# Reading an antibody interface with a putative pterin-4-alpha-carbinolamine dehydratase

The surface this antibody covers on its target, a putative pterin-4-alpha-carbinolamine dehydratase, has two main parts. One is a loop rich in glycine and proline that runs into a helix bearing glutamates. The other is a later stretch where histidine, lysine, isoleucine and aspartate follow one another.

Target sequence: MADLASRECVPCRGGVPPLTGEEIGKLLPQLKGWEVVDEHHLKKTLKFSNFRESQNFVNRVGDLAEEQRHHPEICFGWGVAEITIWTHKIDGLTESDFVLAAKIDRLSEA

Starting antibody Fv: VH: QVQLVQSGAEVKKPGASVKVSCKAFGYTFTKGRIHWVRQAPGQGLEWVGWIVARNGRPNYAQKFQGRVTMTRDTSISTAYMELSRLRSDDTAVYYCARNPRGSLELDIWGQGTMVTVSS VL: DIQMTQSPSSVSASVGDRVTIACRASESIGSRLNWYQQRPGKAPQLLIYAASKLHSGVPSRFSGSGSGTDFTLTINSLQPEDFATYYCQQSYKLPLTFGGGTKLEIK

Predicted starting complex, target first:
């Protein structure tokens, strides 16, 4: 179970159950500043200096989401972006949600 | 108090359809999944499928694929299971049950609906 | 599909006894196993989830253990209200499947 950010998001096939709290607990430490809400979704708020910087970051997240074919919900404004990730097909968390979150963390570092 | 209340018993002839309702009380209906599980007289438990309450996406056991339809109406916190082309071996008590977490434990069950299919 | 095998299919015991019920999965399911109690004429009720976690309101005389393929439900100091059928259920993959049940009869 190597580095999450180096893995690819996999489409949710039918028959895959949501991650358990135990499984989430093993994955969450590999992320930076993400919160798990109700064992249902990942959420992270990022701060920036101005609107342009938050918009640029959101666009980079958008490009990543298209590449991975796994899409977050994004809300952003002046100096802030809030990213929410879950798998809609099962209405819960899968490993791909954590993979995407880890890749988003790498964008913040670059 | 959290509970699931199901519609009453049904008697049907082979080839007919039945639709069972399951109304939720005391919790946020759109959080989690509603499962349907059946139990033939004197027999064990058999999973029929689930429906995601928030978005209505179902997952059916392959045995029932093509004969079962699960729906819900979030405005009245109610889930439905419809089973068509009924056969005598569909005679069972049908339960709805709530599942809040990824461990898929069924923590609240309805009282059950007896469906009898007889010639 | 994952087959769940319970043993024994029935057991008779006295109030105060310790009873152990086994459940075996046809492939490894980690800790993704739940236990239910069903009293005659009633809906099942959750006892244990994630192999060993006690559901809220369930008496501490109930416990679960195991991982992988072999699981047990233990009832310490059996009470008259424990007369019921017990089912295990795997949640490792769909379709969800249940064991065949263990009927506990009190002598």
């Amino acid at each position: 179970m190597a580095d999450l950010a180096s893995r690819e998001c996999v489409p949710c096939r039918g028959g895959v159950p949501p991650l358990t709290g135990e499984e989430i607990g093993k994955l969450l430490p590999q992320l930076k500043g993400w919160e798990v809400v109700d064992e249902h979704h990942l959420k992270k708020t990022l701060k920036f200096s101005n609107f342009r910087e938050s918009q640029n970051f959101v666009n980079r997240v958008g490009d990543l989401a298209e590449e991975q074919r796994h899409h977050p919900e994004i809300c952003f404004g002046w100096g802030v972006a809030e990213i929410t990730i879950w798998t809609h097909k099962i209405d819960g968390l899968t490993e791909s949600d954590f993979v995407l979150a880890a890749k988003i963390d790498r964008l913040s570092e670059a | 108090q959290v509970q699931l209340v199901q519609s009453g018993a049904e008697v049907k002839k082979p080839g007919a359809s039945v639709k069972v309702s399951c109304k939720a009380f005391g919790y946020t209906f759109t959080k989690g999944r509603i499962h349907w599980v059946r139990q033939a007289p004197g027999q064990g438990l058999e999973w029929v499928g689930w429906i995601v309450a928030r978005n209505g996406r179902p997952n059916y056991a392959q045995k029932f694929q093509g004969r079962v339809t699960m729906t819900r109406d979030t405005s009245i916190s109610t889930a439905y299971m419809e089973l068509s082309r009924l056969r005598s071996d569909d005679t069972a008590v049908y339960y709805c049950a709530r599942n809040p977490r990824g461990s898929l434990e069924l923590d609240i069950w309805g009282q059950g609906t007896m469906v009898t299919v007889s010639s | 599909d994952i087959q769940m095998t319970q043993s024994p299919s029935s057991v008779s015991a006295s109030v105060g006894d310790r009873v152990t019920i086994a459940c075996r999965a046809s492939e490894s399911i980690g800790s993704r196993l739940n236990w239910y109690q069903q009293r005659p004429g009633k809906a099942p009720q959750l006892l244990i989830y994630a192999a060993s976690k006690l559901h809220s309101g369930v008496p501490s005389r109930f416990s679960g253990s195991g991982s992988g393929t072999d699981f047990t439900l233990t009832i310490n100091s059996l009470q008259p209200e424990d007369f019921a059928t017990y089912y295990c259920q795997q949640s490792y993959k769909l379709p969800l499947t249940f064991g065949g049940g263990t009927k506990l009869e009190i002598k």

All structures and outcomes here are computed predictions, and none has been checked by experiment. Numbering runs sequentially along each chain, with VH and VL marking the antibody's residues. Each variant is made from, and compared with, the best design so far, called the working design.

## VH Arg54Tyr

What happens when an aromatic ring replaces this CDR-H2 arginine? Predicted binding is reduced, so the arginine stays. VH Arg54 lies against target Asp91 and forms a salt bridge with it. Tyrosine cannot supply that charge, a likely reason for the loss, although the variant cannot be placed reliably enough to read its contacts.

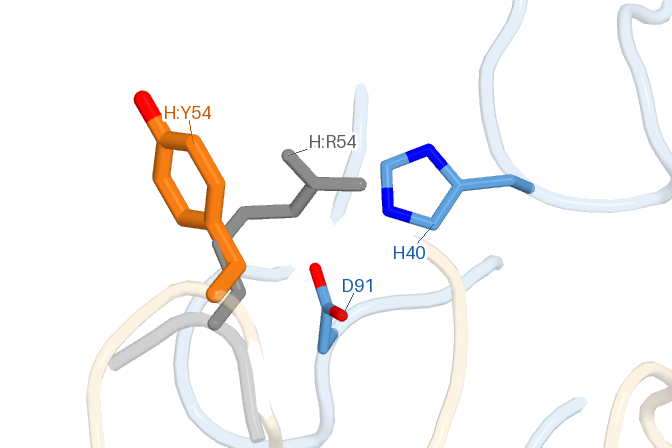
VH Arg54Tyr is shown with the old side chain in gray, the new one in orange, and target His40 and Asp91 in blue. Here and below, any dashes link polar atoms that lie close in one sampled model; the discussion ignores those that don't recur across predictions.

## VL Tyr92Lys

How does lysine compare with tyrosine at this CDR-L3 position? The modelled interaction gets stronger, and VL Lys92 joins the working design. Both side chains only graze target Pro17, so the contacts do not explain the gain.

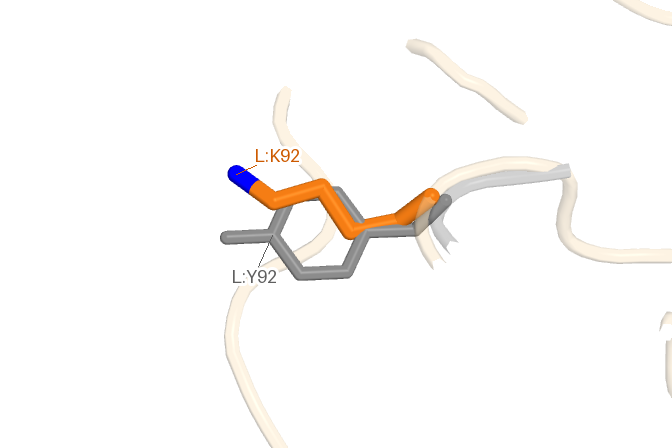
VL Tyr92Lys is shown with no target residue near enough to draw.

## VH Gly102Phe

What does a phenyl ring do in place of this CDR-H3 glycine? The variant scores far below the working design and has no dependable modelled position. VH Gly102 lightly brushes target Pro18, Leu19, Thr20 and Glu39. A residue that comes so close without a side chain probably has no room for a ring.

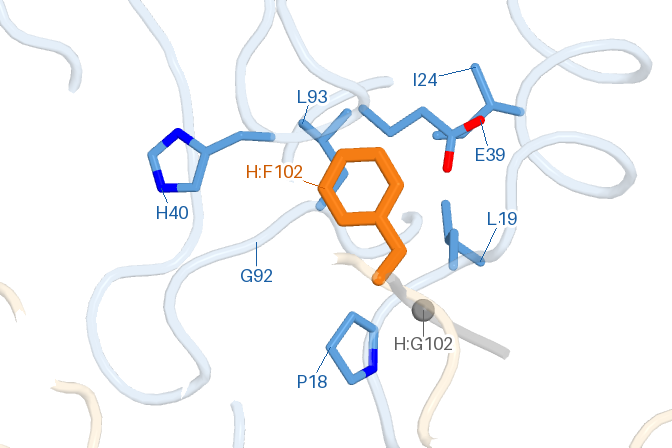
VH Gly102Phe appears among target residues including Pro18, Leu19, Glu39 and His40.

## VL Ser91Arg

And if a small CDR-L3 serine becomes a long, charged arginine? Predicted binding is sharply reduced, and serine is kept. VL Ser91 just reaches target Pro17, while the variant's placement is uncertain. Crowding, or a charge buried beside the nonpolar proline, could be responsible.

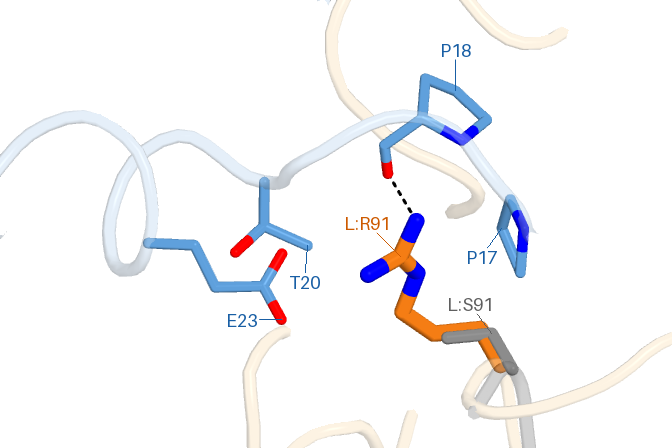
VL Ser91Arg is drawn with target Pro17, Pro18, Thr20 and Glu23.

## VH Arg33Tyr

How does an arginine-to-tyrosine mutation fare in CDR-H1? It scores above the working design and is carried forward. VH Arg33 makes a hydrogen bond to the backbone of target Ile90. Tyrosine preserves that bond and also rests against target Pro18 and Ile90, so the gain plausibly comes from covering nonpolar surface. Meanwhile, VL Leu94 takes over from VL Arg32 in packing against target Pro17.

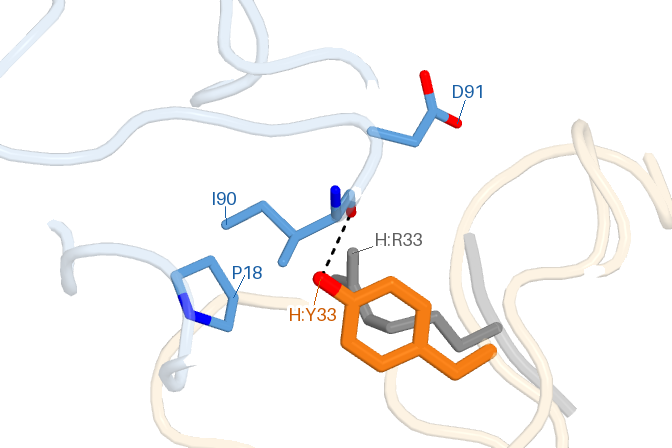
VH Arg33Tyr is shown beside target Pro18, Ile90 and Asp91.

## VH Arg57Asn

What follows when this CDR-H2 arginine becomes a shorter, neutral asparagine? Predicted binding is improved, and the working design takes on VH Asn57. The arginine lies against target Lys89, bringing positive charges close together. Asparagine instead hydrogen-bonds to that lysine's backbone. Relief of the repulsion is a likely explanation.

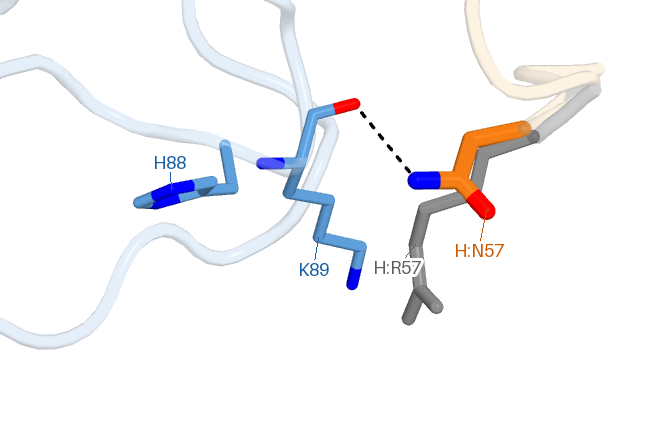
VH Arg57Asn appears with target His88 and Lys89.

## VL Leu94Trp

Does tryptophan serve better than leucine here in CDR-L3? No, the modelled interaction gets weaker, and leucine remains. VL Leu94 sits against target Pro17. Tryptophan spreads over target Gly15, Val16 and Pro17 and hydrogen-bonds to the backbone of target Gly14.

Elsewhere, VH Trp50 meets target Pro18, and VH Tyr33 gains a hydrogen bond to the backbone of target Asp91 but loses its packing against target Ile90. The larger ring may shift the interface at a cost that the new contacts do not repay.

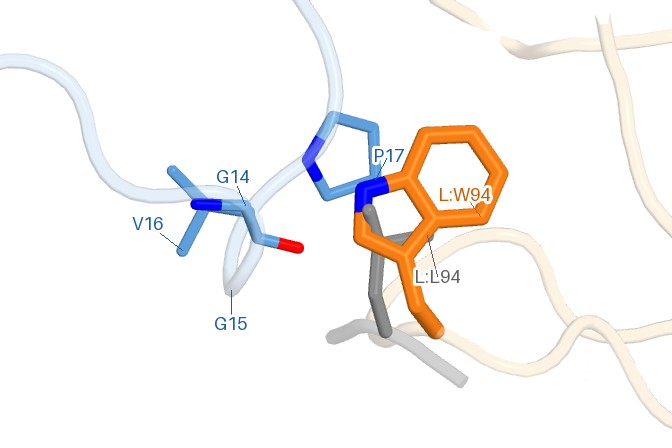
VL Leu94Trp is drawn with target Gly14, Gly15, Val16 and Pro17.

## VL Gly30Ser

What does giving this CDR-L1 glycine a small polar side chain do? Predicted binding is essentially unchanged, and the working design keeps glycine. Neither residue makes lasting contact with the target, which fits the result.

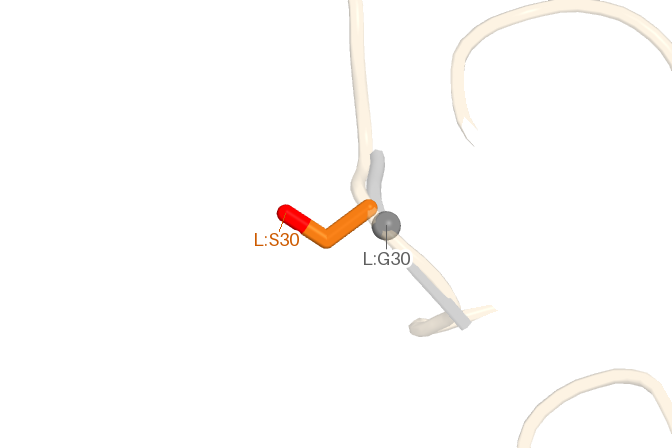
VL Gly30Ser is shown without target residues, as none lies close enough.

## VH Val52Arg

How does arginine do in place of this CDR-H2 valine? The modelled interaction gets much weaker, so valine stays. VH Val52 makes a hydrophobic contact with target Ile90, whereas the variant yields no trustworthy arrangement. Arginine is probably too long and too polar for this spot.

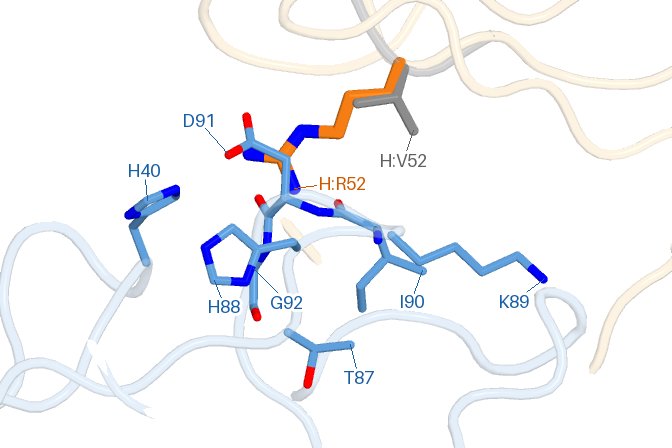
VH Val52Arg is laid onto the earlier design's pose, with target residues including His88, Lys89, Ile90 and Asp91.

## VH Asn55Ile

What if this CDR-H2 amide gives way to a hydrophobic side chain of similar size? The variant scores far below the working design. VH Asn55 hydrogen-bonds to the backbone of target His88. Isoleucine leans on target His88 and Lys89, but its side chain cannot make that bond, and VL Leu94 also loses its packing against target Pro17. The target backbone here appears to need a polar partner.

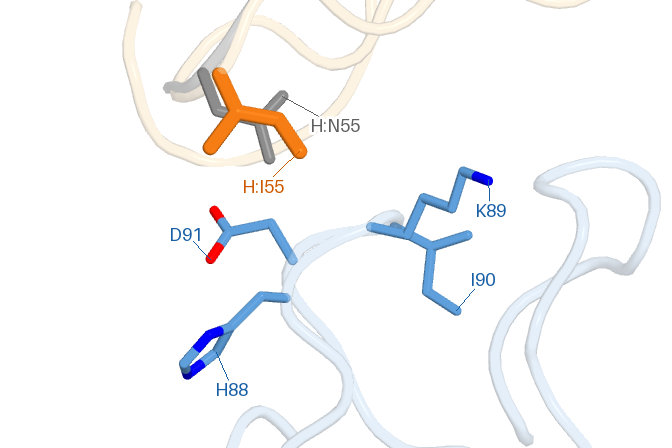
VH Asn55Ile appears beside target His88, Lys89, Ile90 and Asp91.

## VH Ser103His

Which way does the prediction move when this CDR-H3 serine becomes histidine? Predicted binding is reduced, and serine is retained. VH Ser103 only skims target Thr20. Histidine presses against that threonine and hydrogen-bonds to target Glu22, which also gains a salt bridge with VL Lys53. These contacts look favorable and leave the decline unexplained.

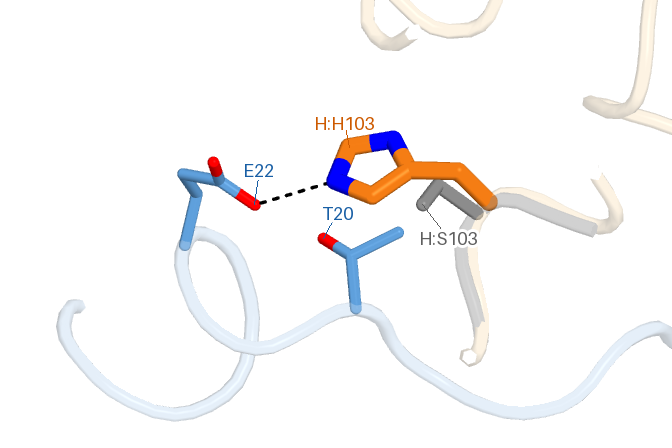
VH Ser103His is shown with target Thr20 and Glu22.

## VH Leu104Gly

What comes of removing this CDR-H3 side chain altogether? The modelled interaction becomes far weaker. VH Leu104 covers target Pro17 and Pro18, whereas glycine has only a glancing contact with target Thr20. VH Trp50 now meets target Pro17, and VH Arg101 forms a salt bridge with target Asp38 and lies against target Glu39. These additions apparently cannot replace leucine's fit over the proline rings.

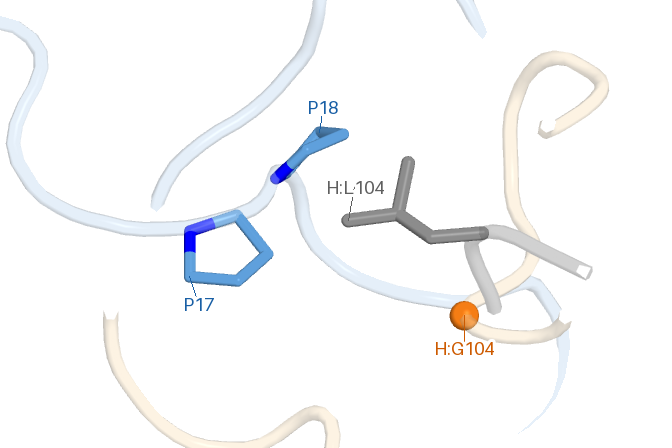
VH Leu104Gly is drawn with target Pro17 and Pro18.

## VH Leu104Val

And valine, a shorter hydrophobic residue, at the same position? It scores below the working design, though by less than glycine does, so leucine stays. Valine contacts target Pro18 and Thr20 but gives up target Pro17. VH Trp50 and VH Arg101 gain the same contacts as in the glycine variant, while VL Arg32 stops packing against target Thr20. Together, these variants suggest that leucine's reach across both prolines matters.

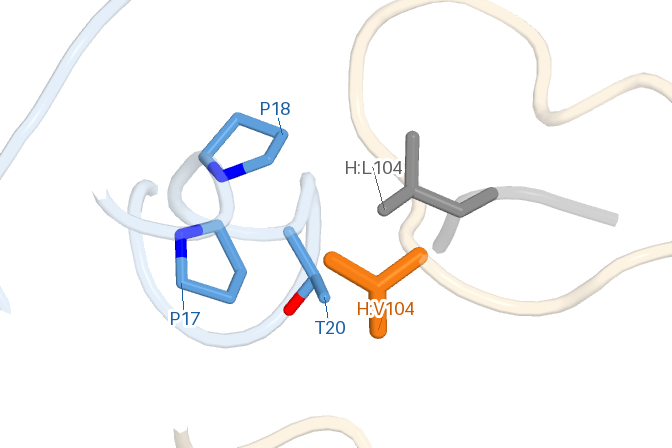
VH Leu104Val appears with target Pro17, Pro18 and Thr20.

## VH Asn57Ile

How does isoleucine compare with the asparagine introduced earlier in CDR-H2? It scores about level, and asparagine remains in the working design. A hydrogen bond to the backbone of target Lys89 is exchanged for packing against the same residue. Since either neutral side chain serves, the earlier gain probably owes more to removing arginine than to that hydrogen bond.

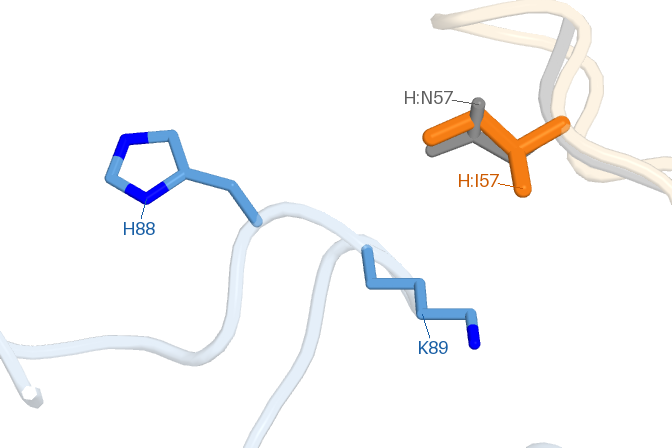
VH Asn57Ile is shown beside target His88 and Lys89.

## VH Tyr33Ala

What happens if the CDR-H1 tyrosine adopted earlier is trimmed to alanine? Predicted binding is greatly reduced, and the antibody's position becomes uncertain. VH Tyr33, which is kept, covers target Pro18 and Ile90 and bonds to the latter's backbone. A methyl group cannot make that bond and is probably too short for the packing.

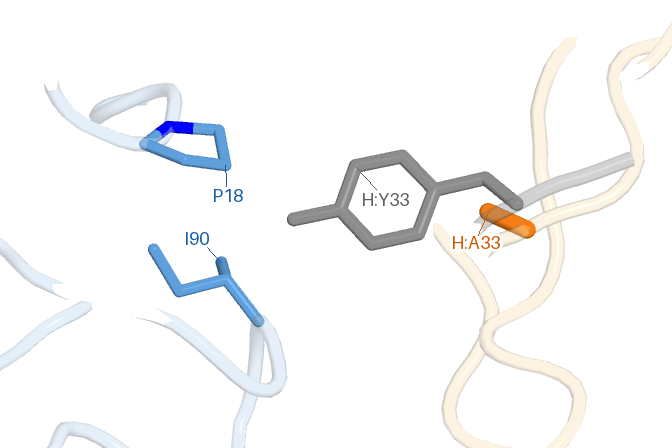
VH Tyr33Ala is drawn with target Pro18 and Ile90.

## VL Arg32Ser

How does serine fare in place of this CDR-L1 arginine? The variant falls far below the working design. VL Arg32 hydrogen-bonds to the backbone of target Pro18, lies along target Thr20 and forms a salt bridge with target Glu23. Serine holds no stable contact. VH Arg101 gains packing against target Asp38 and His40 and a salt bridge with that aspartate, but this seems a poor substitute.

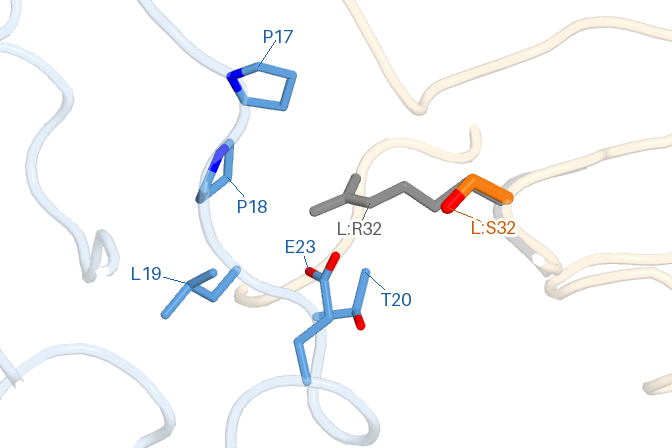
VL Arg32Ser appears with target Pro17, Pro18, Leu19, Thr20 and Glu23.

## VH Arg33Tyr + VH Arg57Asn + VL Tyr92Lys

The best design overall carries these three mutations. It scores far above the starting antibody, and its interface is predicted with moderate confidence.

Final sequence: VH: QVQLVQSGAEVKKPGASVKVSCKAFGYTFTKGYIHWVRQAPGQGLEWVGWIVARNGNPNYAQKFQGRVTMTRDTSISTAYMELSRLRSDDTAVYYCARNPRGSLELDIWGQGTMVTVSS VL: DIQMTQSPSSVSASVGDRVTIACRASESIGSRLNWYQQRPGKAPQLLIYAASKLHSGVPSRFSGSGSGTDFTLTINSLQPEDFATYYCQQSKKLPLTFGGGTKLEIK

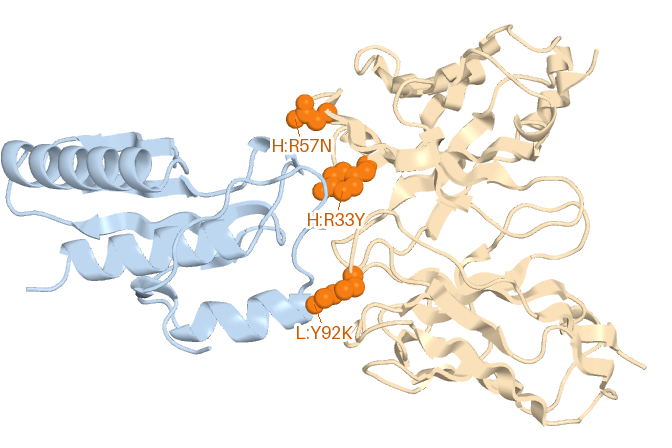
The whole final complex shows the target in pale blue and the antibody in pale orange, with orange spheres for the side chains that differ from the start.

## What the predictions favor

Along the target's proline-rich loop, the predictions favor hydrophobic side chains of the right size: VH Leu104 across target Pro17 and Pro18, and VL Leu94 against target Pro17. They also favor the long, positive VL Arg32, which links that loop's backbone to target Glu23. VH Tyr33 joins the two parts of the surface, combining an aromatic ring with hydrogen bonding.

Along the target's later stretch, they favor compact, nonpolar VH Val52 against target Ile90, positive VH Arg54 opposite target Asp91, and polar VH Asn55 at the backbone of target His88. VH position 57, beside target Lys89, does better with a neutral residue. Lysine is preferred to tyrosine at VL position 92, for reasons the contacts do not reveal.

The predictions argue against bulky replacements at VH Gly102, VH Ser103, VH Val52, VL Ser91 and VL Leu94, and against shortening VH Tyr33, VH Leu104 or VL Arg32. On this surface, they reward a match in size and charge more consistently than they reward added contacts.